# Side-chain changes at the interface of a minibinder with YafP

The target was the putative bacterial N-acetyltransferase YafP.

Target sequence: MKIRRFRIGDEAALFRVYFSAIHDVASRDYTPEQVEAWAPADLDADLWAHRVRGIRPFIVEIADEVVGYADVQEDGYIDHFFVSGAHPRQGIGTRLMARIHEEARSLGLTALTSDVSKSAEPFFALHGFHVVERRFPVRRGVTLQNALMRKVLSHRG

Starting binder sequence: STEEAYLEALRAILEALREGPRSPAAKARVRRLANQNFFNLAFLEAILEVADGPSRERWERLRELARDYFESIGLDPRPFLEELRRE

Predicted starting complex, target first:
């Protein structure tokens, strides 16, 4: 299991992870209409490339296959956190979370935040995040309930 | 409602823009809000151009692309344009 930073050219592989995570796993907690609105099969490739280039995520590979990615921004916000639906329960999420905490320490961050899906909420809670606010974002006209979650960081403990 | 959710998203973006167009954290928040709520590259780029440096031309372009976007998804663009004209 190898972890590295995003490179130009990774966009299609990241979309496959994003799509499978939402359609194969999040579909347990969201309706088909919600899943399609969140990750449409016909999402514009240039729009997608713009998104992932803008957040420059960490990428996890297994045998040269991209199986997960996540970011953390300079303000401590985690914009994307996705694990391949085809590779569940192999510690990919835990590895990404560890890398996010390393980056947070390097940036001197005092907290992490994220708008976390219903599907990911138990995982984020396991890693010390707590719900601050229930949210109801709209994507492509469809409401996708999630939660703003926050974790306070300590660098001196 | 769907319209109310989009208006709240737009208002949040406008609030983030007021924090300063040169702050990397504010620009990242603007990109995040736009990506989470609006599925149109031209509209997204117009928002980010205002975040990089507001101007009359950039605000005018943003309002036009907002009209196009909301019409394309079947919404009356007028409430959204009203929010944008306050800038």
């Amino acid at each position: 299991m190898k972890i590295r930073r995003f490179r130009i050219g990774d966009e299609a592989a990241l979309f496959r992870v994003y799509f499978s995570a939402i359609h194969d796993v999040a579909s347990r907690d969201y309706t088909p209409e919600q899943v399609e609105a969140w990750a449409p099969a016909d999402l514009d490739a240039d729009l997608w490339a713009h998104r992932v280039r803008g957040i420059r995520p960490f990428i996890v590979e297994i045998a040269d296959e991209v199986v997960g990615y996540a970011d953390v921004q300079e303000d401590g916000y985690i914009d994307h956190f996705f694990v391949s639906g085809a590779h569940p329960r192999q510690g990919i999420g835990t590895r990404l979370m560890a890398r996010i905490h390393e980056e947070a320490r390097s940036l001197g961050l005092t907290a992490l935040t994220s708008d976390v899906s219903k599907s990911a909420e138990p995982f984020f809670a396991l890693h010390g995040f707590h719900v601050v606010e229930r949210r109801f974002p709209v994507r492509r006209g469809v409401t996708l309930q999630n939660a703003l979650m926050r974790k306070v960081l300590s660098h001196r403990g | 409602s769907t319209e109310e959710a989009y208006l709240e998203a737009l208002r949040a973006i406008l609030e983030a823009l007021r924090e300063g167009p040169r702050s990397p954290a504010a620009k990242a928040r603007v990109r995040r809000l736009a990506n989470q709520n609006f599925f149109n590259l031209a509209f997204l780029e117009a928002i980010l151009e205002v975040a990089d440096g507001p101007s009359r031309e950039r605000w005018e372009r943003l309002r036009e692309l907002a009209r196009d976007y909301f019409e394309s998804i079947g919404l009356d663009p007028r409430p959204f344009l009203e929010e944008l004209r306050r800038e």

All structures and binding outcomes described here were predicted computationally, not measured.

## Binder helices 2 and 3

In the R32N variant, the predicted association with the target was far weaker than in the starting design, which remained the parent sequence. Binder Arg32, on helix 2, had formed a salt bridge with target Asp75 and rested against target Tyr77. Asparagine is shorter and uncharged, so it probably could not replace these interactions, and no reliable complex was obtained.

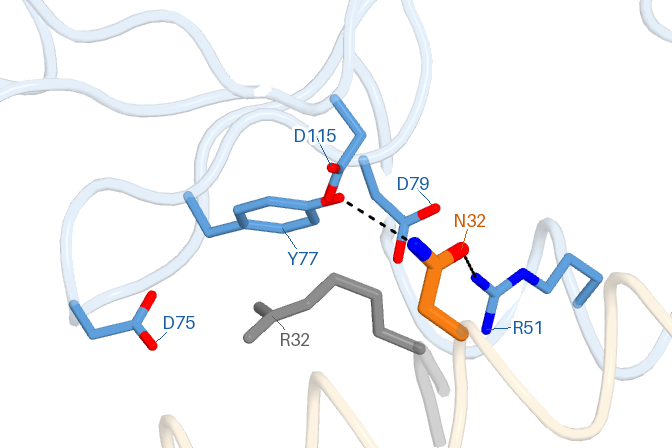
R32N, with the old side chain in gray, the new one in orange, and target residues including Asp75 and Tyr77 in blue. In every panel, a dashed line is a polar contact in that particular model; only those that persist from model to model count as bonds in the text.

The effect of L41K was to reduce predicted binding sharply. Binder Leu41, on helix 3, had lain against target Asp46, Leu47 and His50, whereas the lysine variant could not be placed with confidence. Although Asp46 offered an opposite charge, the patch may depend more on nonpolar packing.

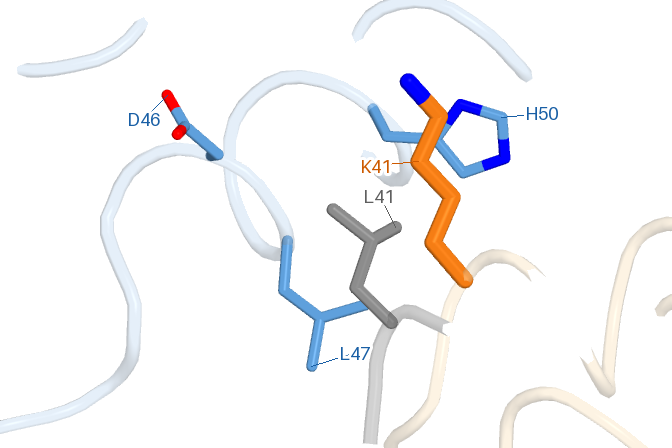
L41K beside target Asp46, Leu47 and His50.

Relative to the parent sequence, L44A was predicted to be highly detrimental to binding. Binder Leu44, also on helix 3, had contacted target His50, and its truncation left the binding mode uncertain. The larger side chain may have supported this contact or the local packing of the binder.

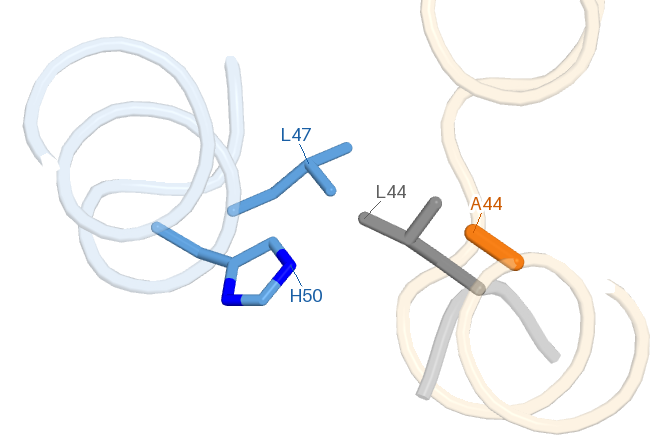
L44A with target Leu47 and His50.

In the N35H variant, modelled binding was stronger, and this became the parent sequence. Binder Asn35, on helix 2, had met target Arg51 through packing and a backbone hydrogen bond. Histidine lay against both target His50 and Arg51 and hydrogen-bonded to His50. Binder Arg31 also gained a hydrogen bond to target His50, while binder Leu44 lost its packing there. The imidazole ring plausibly helped by combining a broader surface with hydrogen-bonding capacity.

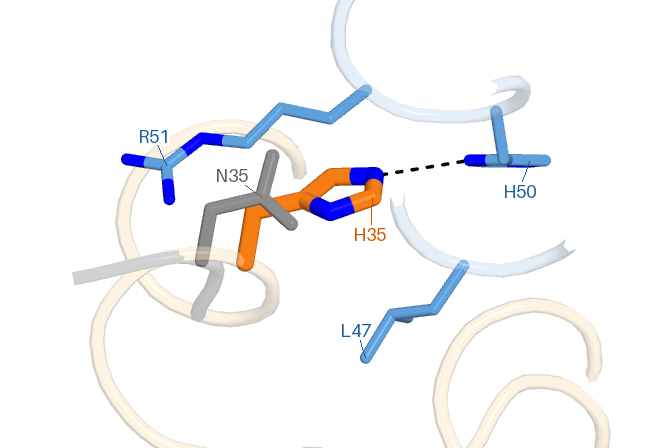
N35H near target Leu47, His50 and Arg51.

The L41E change greatly lowered predicted binding. In the new parent sequence, binder Leu41 had packed against target Asp46 and His50; with glutamate, no dependable arrangement emerged. Repulsion from Asp46 may have contributed, but since lysine also fared badly, loss of the hydrophobic side chain was the simpler inference.

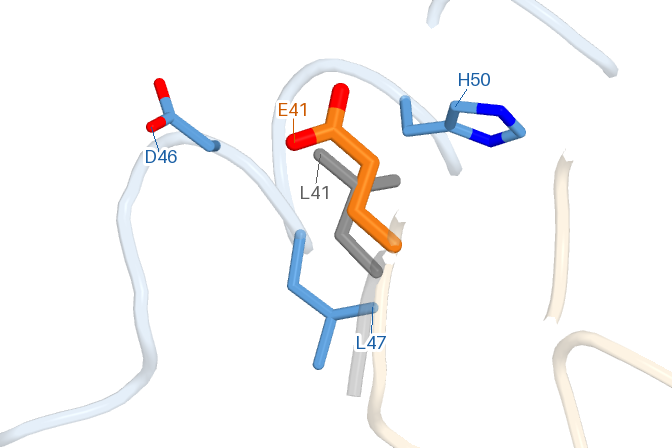
L41E with target Asp46, Leu47 and His50.

## The binder loop and its flanking helices

F39D was likely beneficial for binding, according to the predictions, and was carried forward with N35H. Binder Phe39, in the loop between helices 2 and 3, had contacted target Leu47 and Arg140. Aspartate preserved both contacts and added a salt bridge to Arg140, suggesting that charge complementarity suited this site better than aromatic bulk.

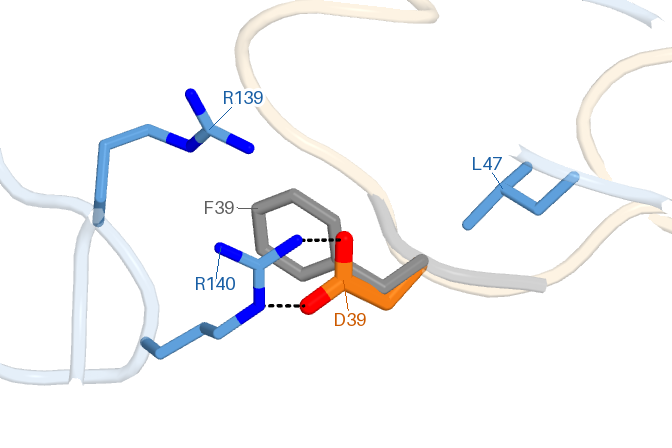
F39D beside target Leu47, Arg139 and Arg140.

In the E45L variant, computed binding was about as strong as in the parent sequence, which was retained. Binder Glu45, on helix 3, had only grazed target His50, whereas leucine packed against it. Binder His35 gained a hydrogen bond to target Arg51, and binder Leu41 reached target Leu47. These gains may have been offset by lost packing of binder Arg32 against target Asp79 and of binder Asp39 against target Leu47.

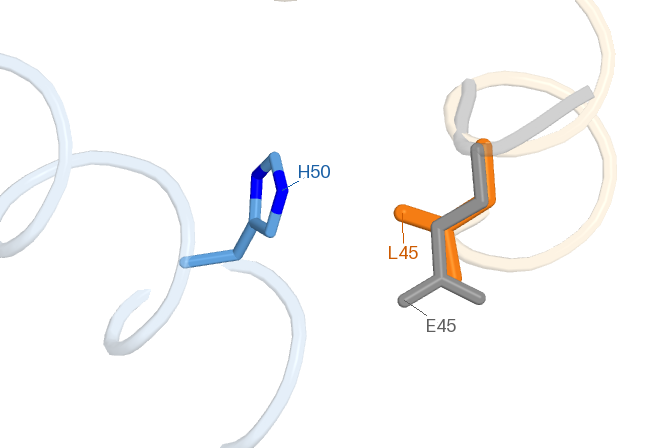
E45L with target His50.

What D39M did was to weaken predicted binding severely. Binder Asp39 had touched target Leu47 and formed an ion pair with target Arg140, but the methionine variant had no well-defined placement. Loss of the charge was a plausible cause, though perhaps a partial one, since uncharged phenylalanine had earlier supported a complex.

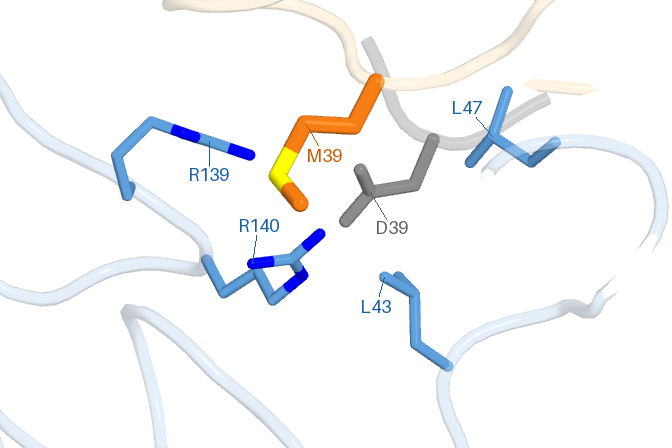
The D39M variant superimposed on the earlier design's pose, with target Leu43, Leu47, Arg139 and Arg140.

Compared with the parent sequence, R32K was expected to be very unfavorable for binding. Binder Arg32 had paired with target Asp75 and packed against target Tyr77 and Asp79. Lysine contacted Tyr77 and hydrogen-bonded to it, but its salt bridge went to target Asp115. Positive charge alone thus appeared insufficient, and the reach and flat guanidinium group of arginine may be needed to engage Asp75.

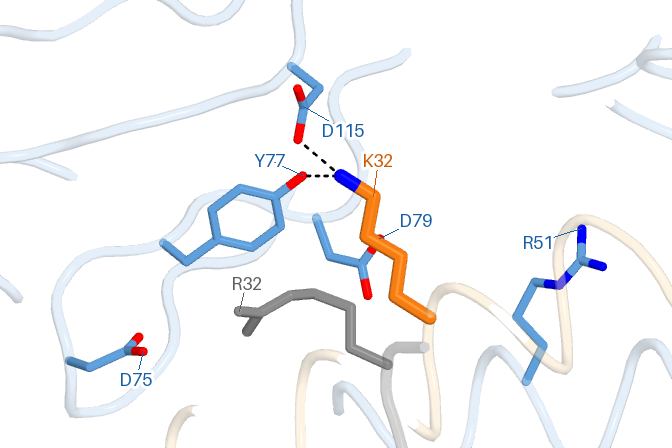
R32K among target Asp75, Tyr77, Asp79 and Asp115.

In the D39I variant, the modelled interaction was much weaker than in the parent sequence. No trustworthy complex was available for inspection. Like methionine, isoleucine cannot reproduce the salt bridge between binder Asp39 and target Arg140, and its branched side chain may also have suited the loop poorly.

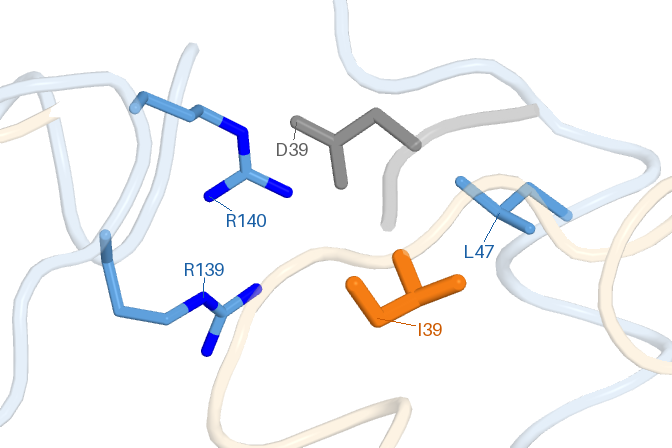
The D39I variant overlaid on the earlier design's pose, with target Leu47, Arg139 and Arg140.

## Helical positions facing target His50, Arg51 and Tyr77

The effect of L44P was to reduce predicted binding. Binder Leu44 had only brushed target Leu47, and proline made similarly marginal contact with target Arg51. Binder Asn40 gained a backbone hydrogen bond to target Arg51, and binder Leu41 gained packing against target Leu47. However, binder Arg31 lost its hydrogen bonds to target His50, and binder Arg32 no longer contacted target Asp79. Proline may have distorted helix 3 and thereby shifted neighboring contacts.

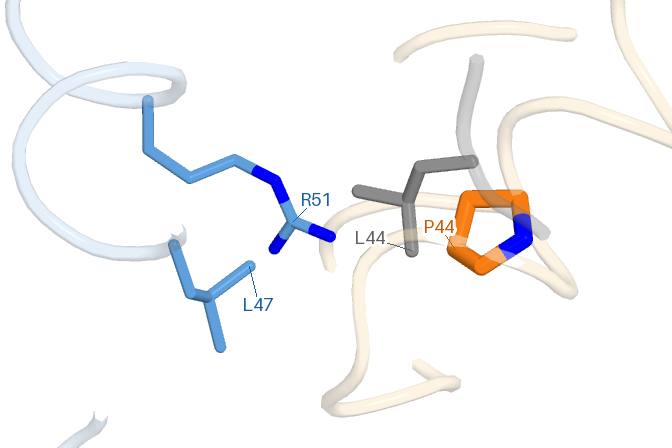
L44P near target Leu47 and Arg51.

R32P was predicted to be strongly detrimental relative to the parent sequence. Proline kept contact with target Tyr77 but lacked the arginine's salt bridge to target Asp75 and its packing against target Asp79. The adjacent binder Arg31 also lost its hydrogen bonds to target His50, possibly through disturbance of helix 2. As with asparagine and lysine, the result was consistent with a need for the Asp75 pairing.

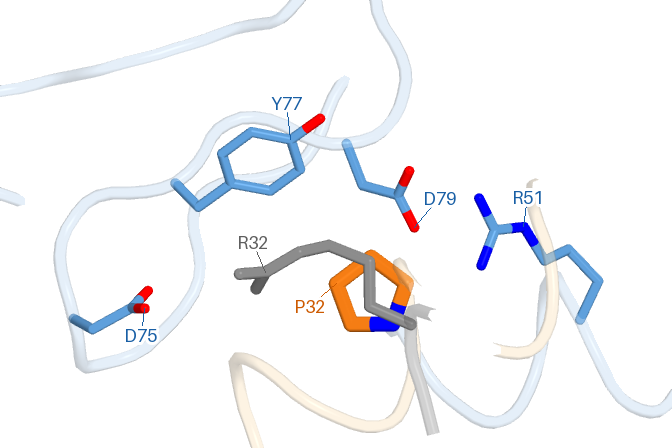
R32P with target Arg51, Asp75, Tyr77 and Asp79.

In the E45Q variant, predicted binding roughly matched that of the parent sequence, and the change was not kept. Glutamine, like glutamate, only skimmed target His50, while binder Asp39 lost its contact with target Leu47. Together with E45L, this suggested that the charge at binder position 45 mattered little.

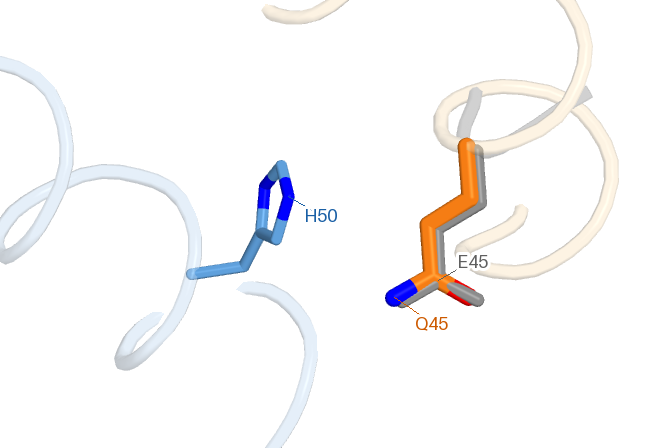
E45Q beside target His50.

The R31Y change lowered computed binding. Binder Arg31, on helix 2, had hydrogen-bonded to the side chain and backbone of target His50 and rested on target Gly54. Tyrosine bonded to the backbone of target His50 and Arg51 and packed against both, as well as Gly54. Meanwhile, binder Arg32 lost contact with target Asp79, and binder Asp39 with target Leu47. These mixed shifts did not clearly explain the decline.

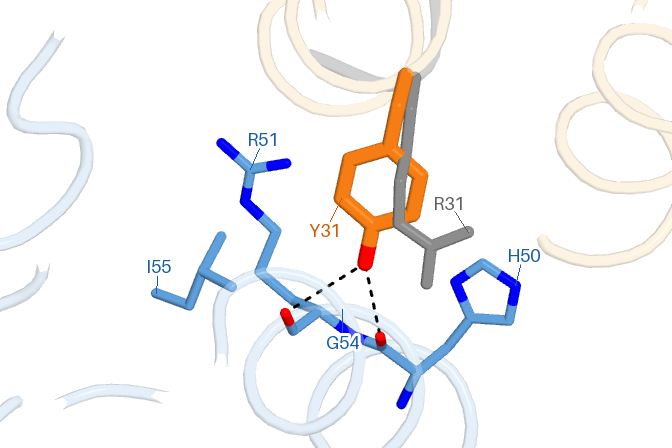
R31Y among target His50, Arg51, Gly54 and Ile55.

Relative to the parent sequence, L48E was predicted to be beneficial, and it was retained alongside N35H/F39D. Binder Leu48, on helix 3, had scarcely reached target His50, whereas glutamate packed against it and formed a hydrogen bond. Target Arg51 gained a hydrogen bond from binder His35, a backbone hydrogen bond from binder Phe38 and a salt bridge with binder Asp39. Binder Arg31 and His35 gave up their hydrogen bonds to the target His50 side chain, and binder Arg32 lost contact with target Asp79. Glutamate may have taken over as the partner of His50, allowing a better polar network around Arg51.

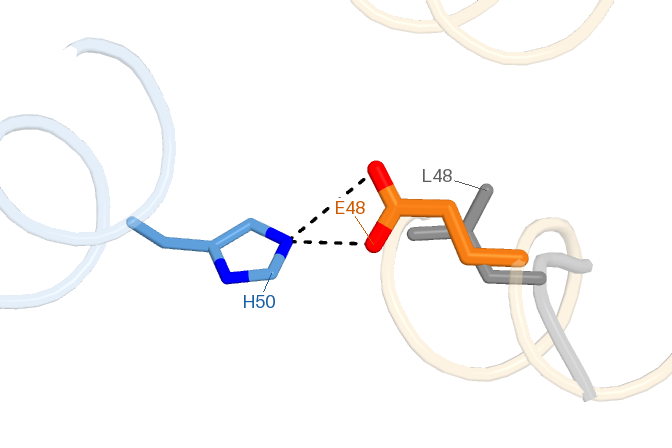
L48E with target His50.

In the Q36D variant, modelled binding was weaker than in the updated parent sequence. Binder Gln36, on helix 2, had hydrogen-bonded to target Tyr77. Aspartate instead made a backbone hydrogen bond to target Arg139 and brought its negative charge close to target Asp79, which was probably repulsive. Binder Phe38 also lost its backbone bond to target Arg51, and binder Asp39 its packing against target Arg140.

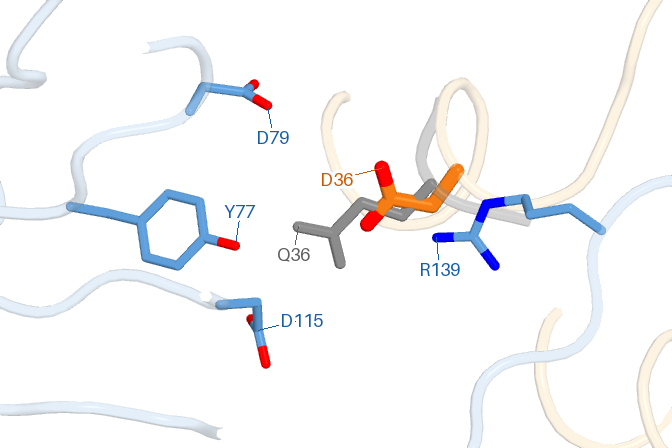
Q36D near target Tyr77, Asp79, Asp115 and Arg139.

## The interface as a whole

The best design was N35H/F39D/L48E. It was predicted to bind far better than the starting design, and its interface was modelled with confidence.

Final binder sequence: STEEAYLEALRAILEALREGPRSPAAKARVRRLAHQNFDNLAFLEAIEEVADGPSRERWERLRELARDYFESIGLDPRPFLEELRRE

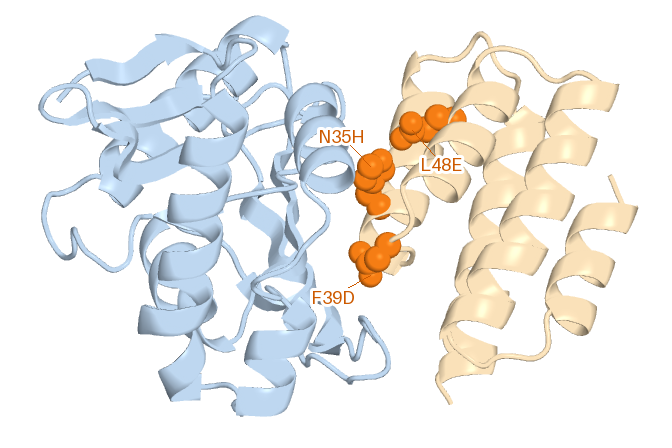
The final complex, with the target in pale blue, the binder in pale orange, and side chains that differ from the start as orange spheres.

The predictions favored arginine at binder position 32, paired with target Asp75 and resting on target Tyr77, and leucine at position 41, against target Asp46, Leu47 and His50. Aspartate was preferred at binder position 39, where it ultimately formed salt bridges with target Arg51, Arg139 and Arg140. Around target His50 and Arg51, the favored side chains were those of binder Arg31, His35 and Glu48, all able to hydrogen-bond, while neutral binder Gln36 suited target Tyr77. Binder Leu44 was best retained despite little direct contact, whereas position 45 tolerated both leucine and glutamine.

In the binder, the predictions argued against replacing Arg32, even with lysine, and against a charge of either sign at position 41. They also disfavored hydrophobic residues at 39, aspartate at 36, tyrosine at 31, alanine at 44, and proline at either helical position tested.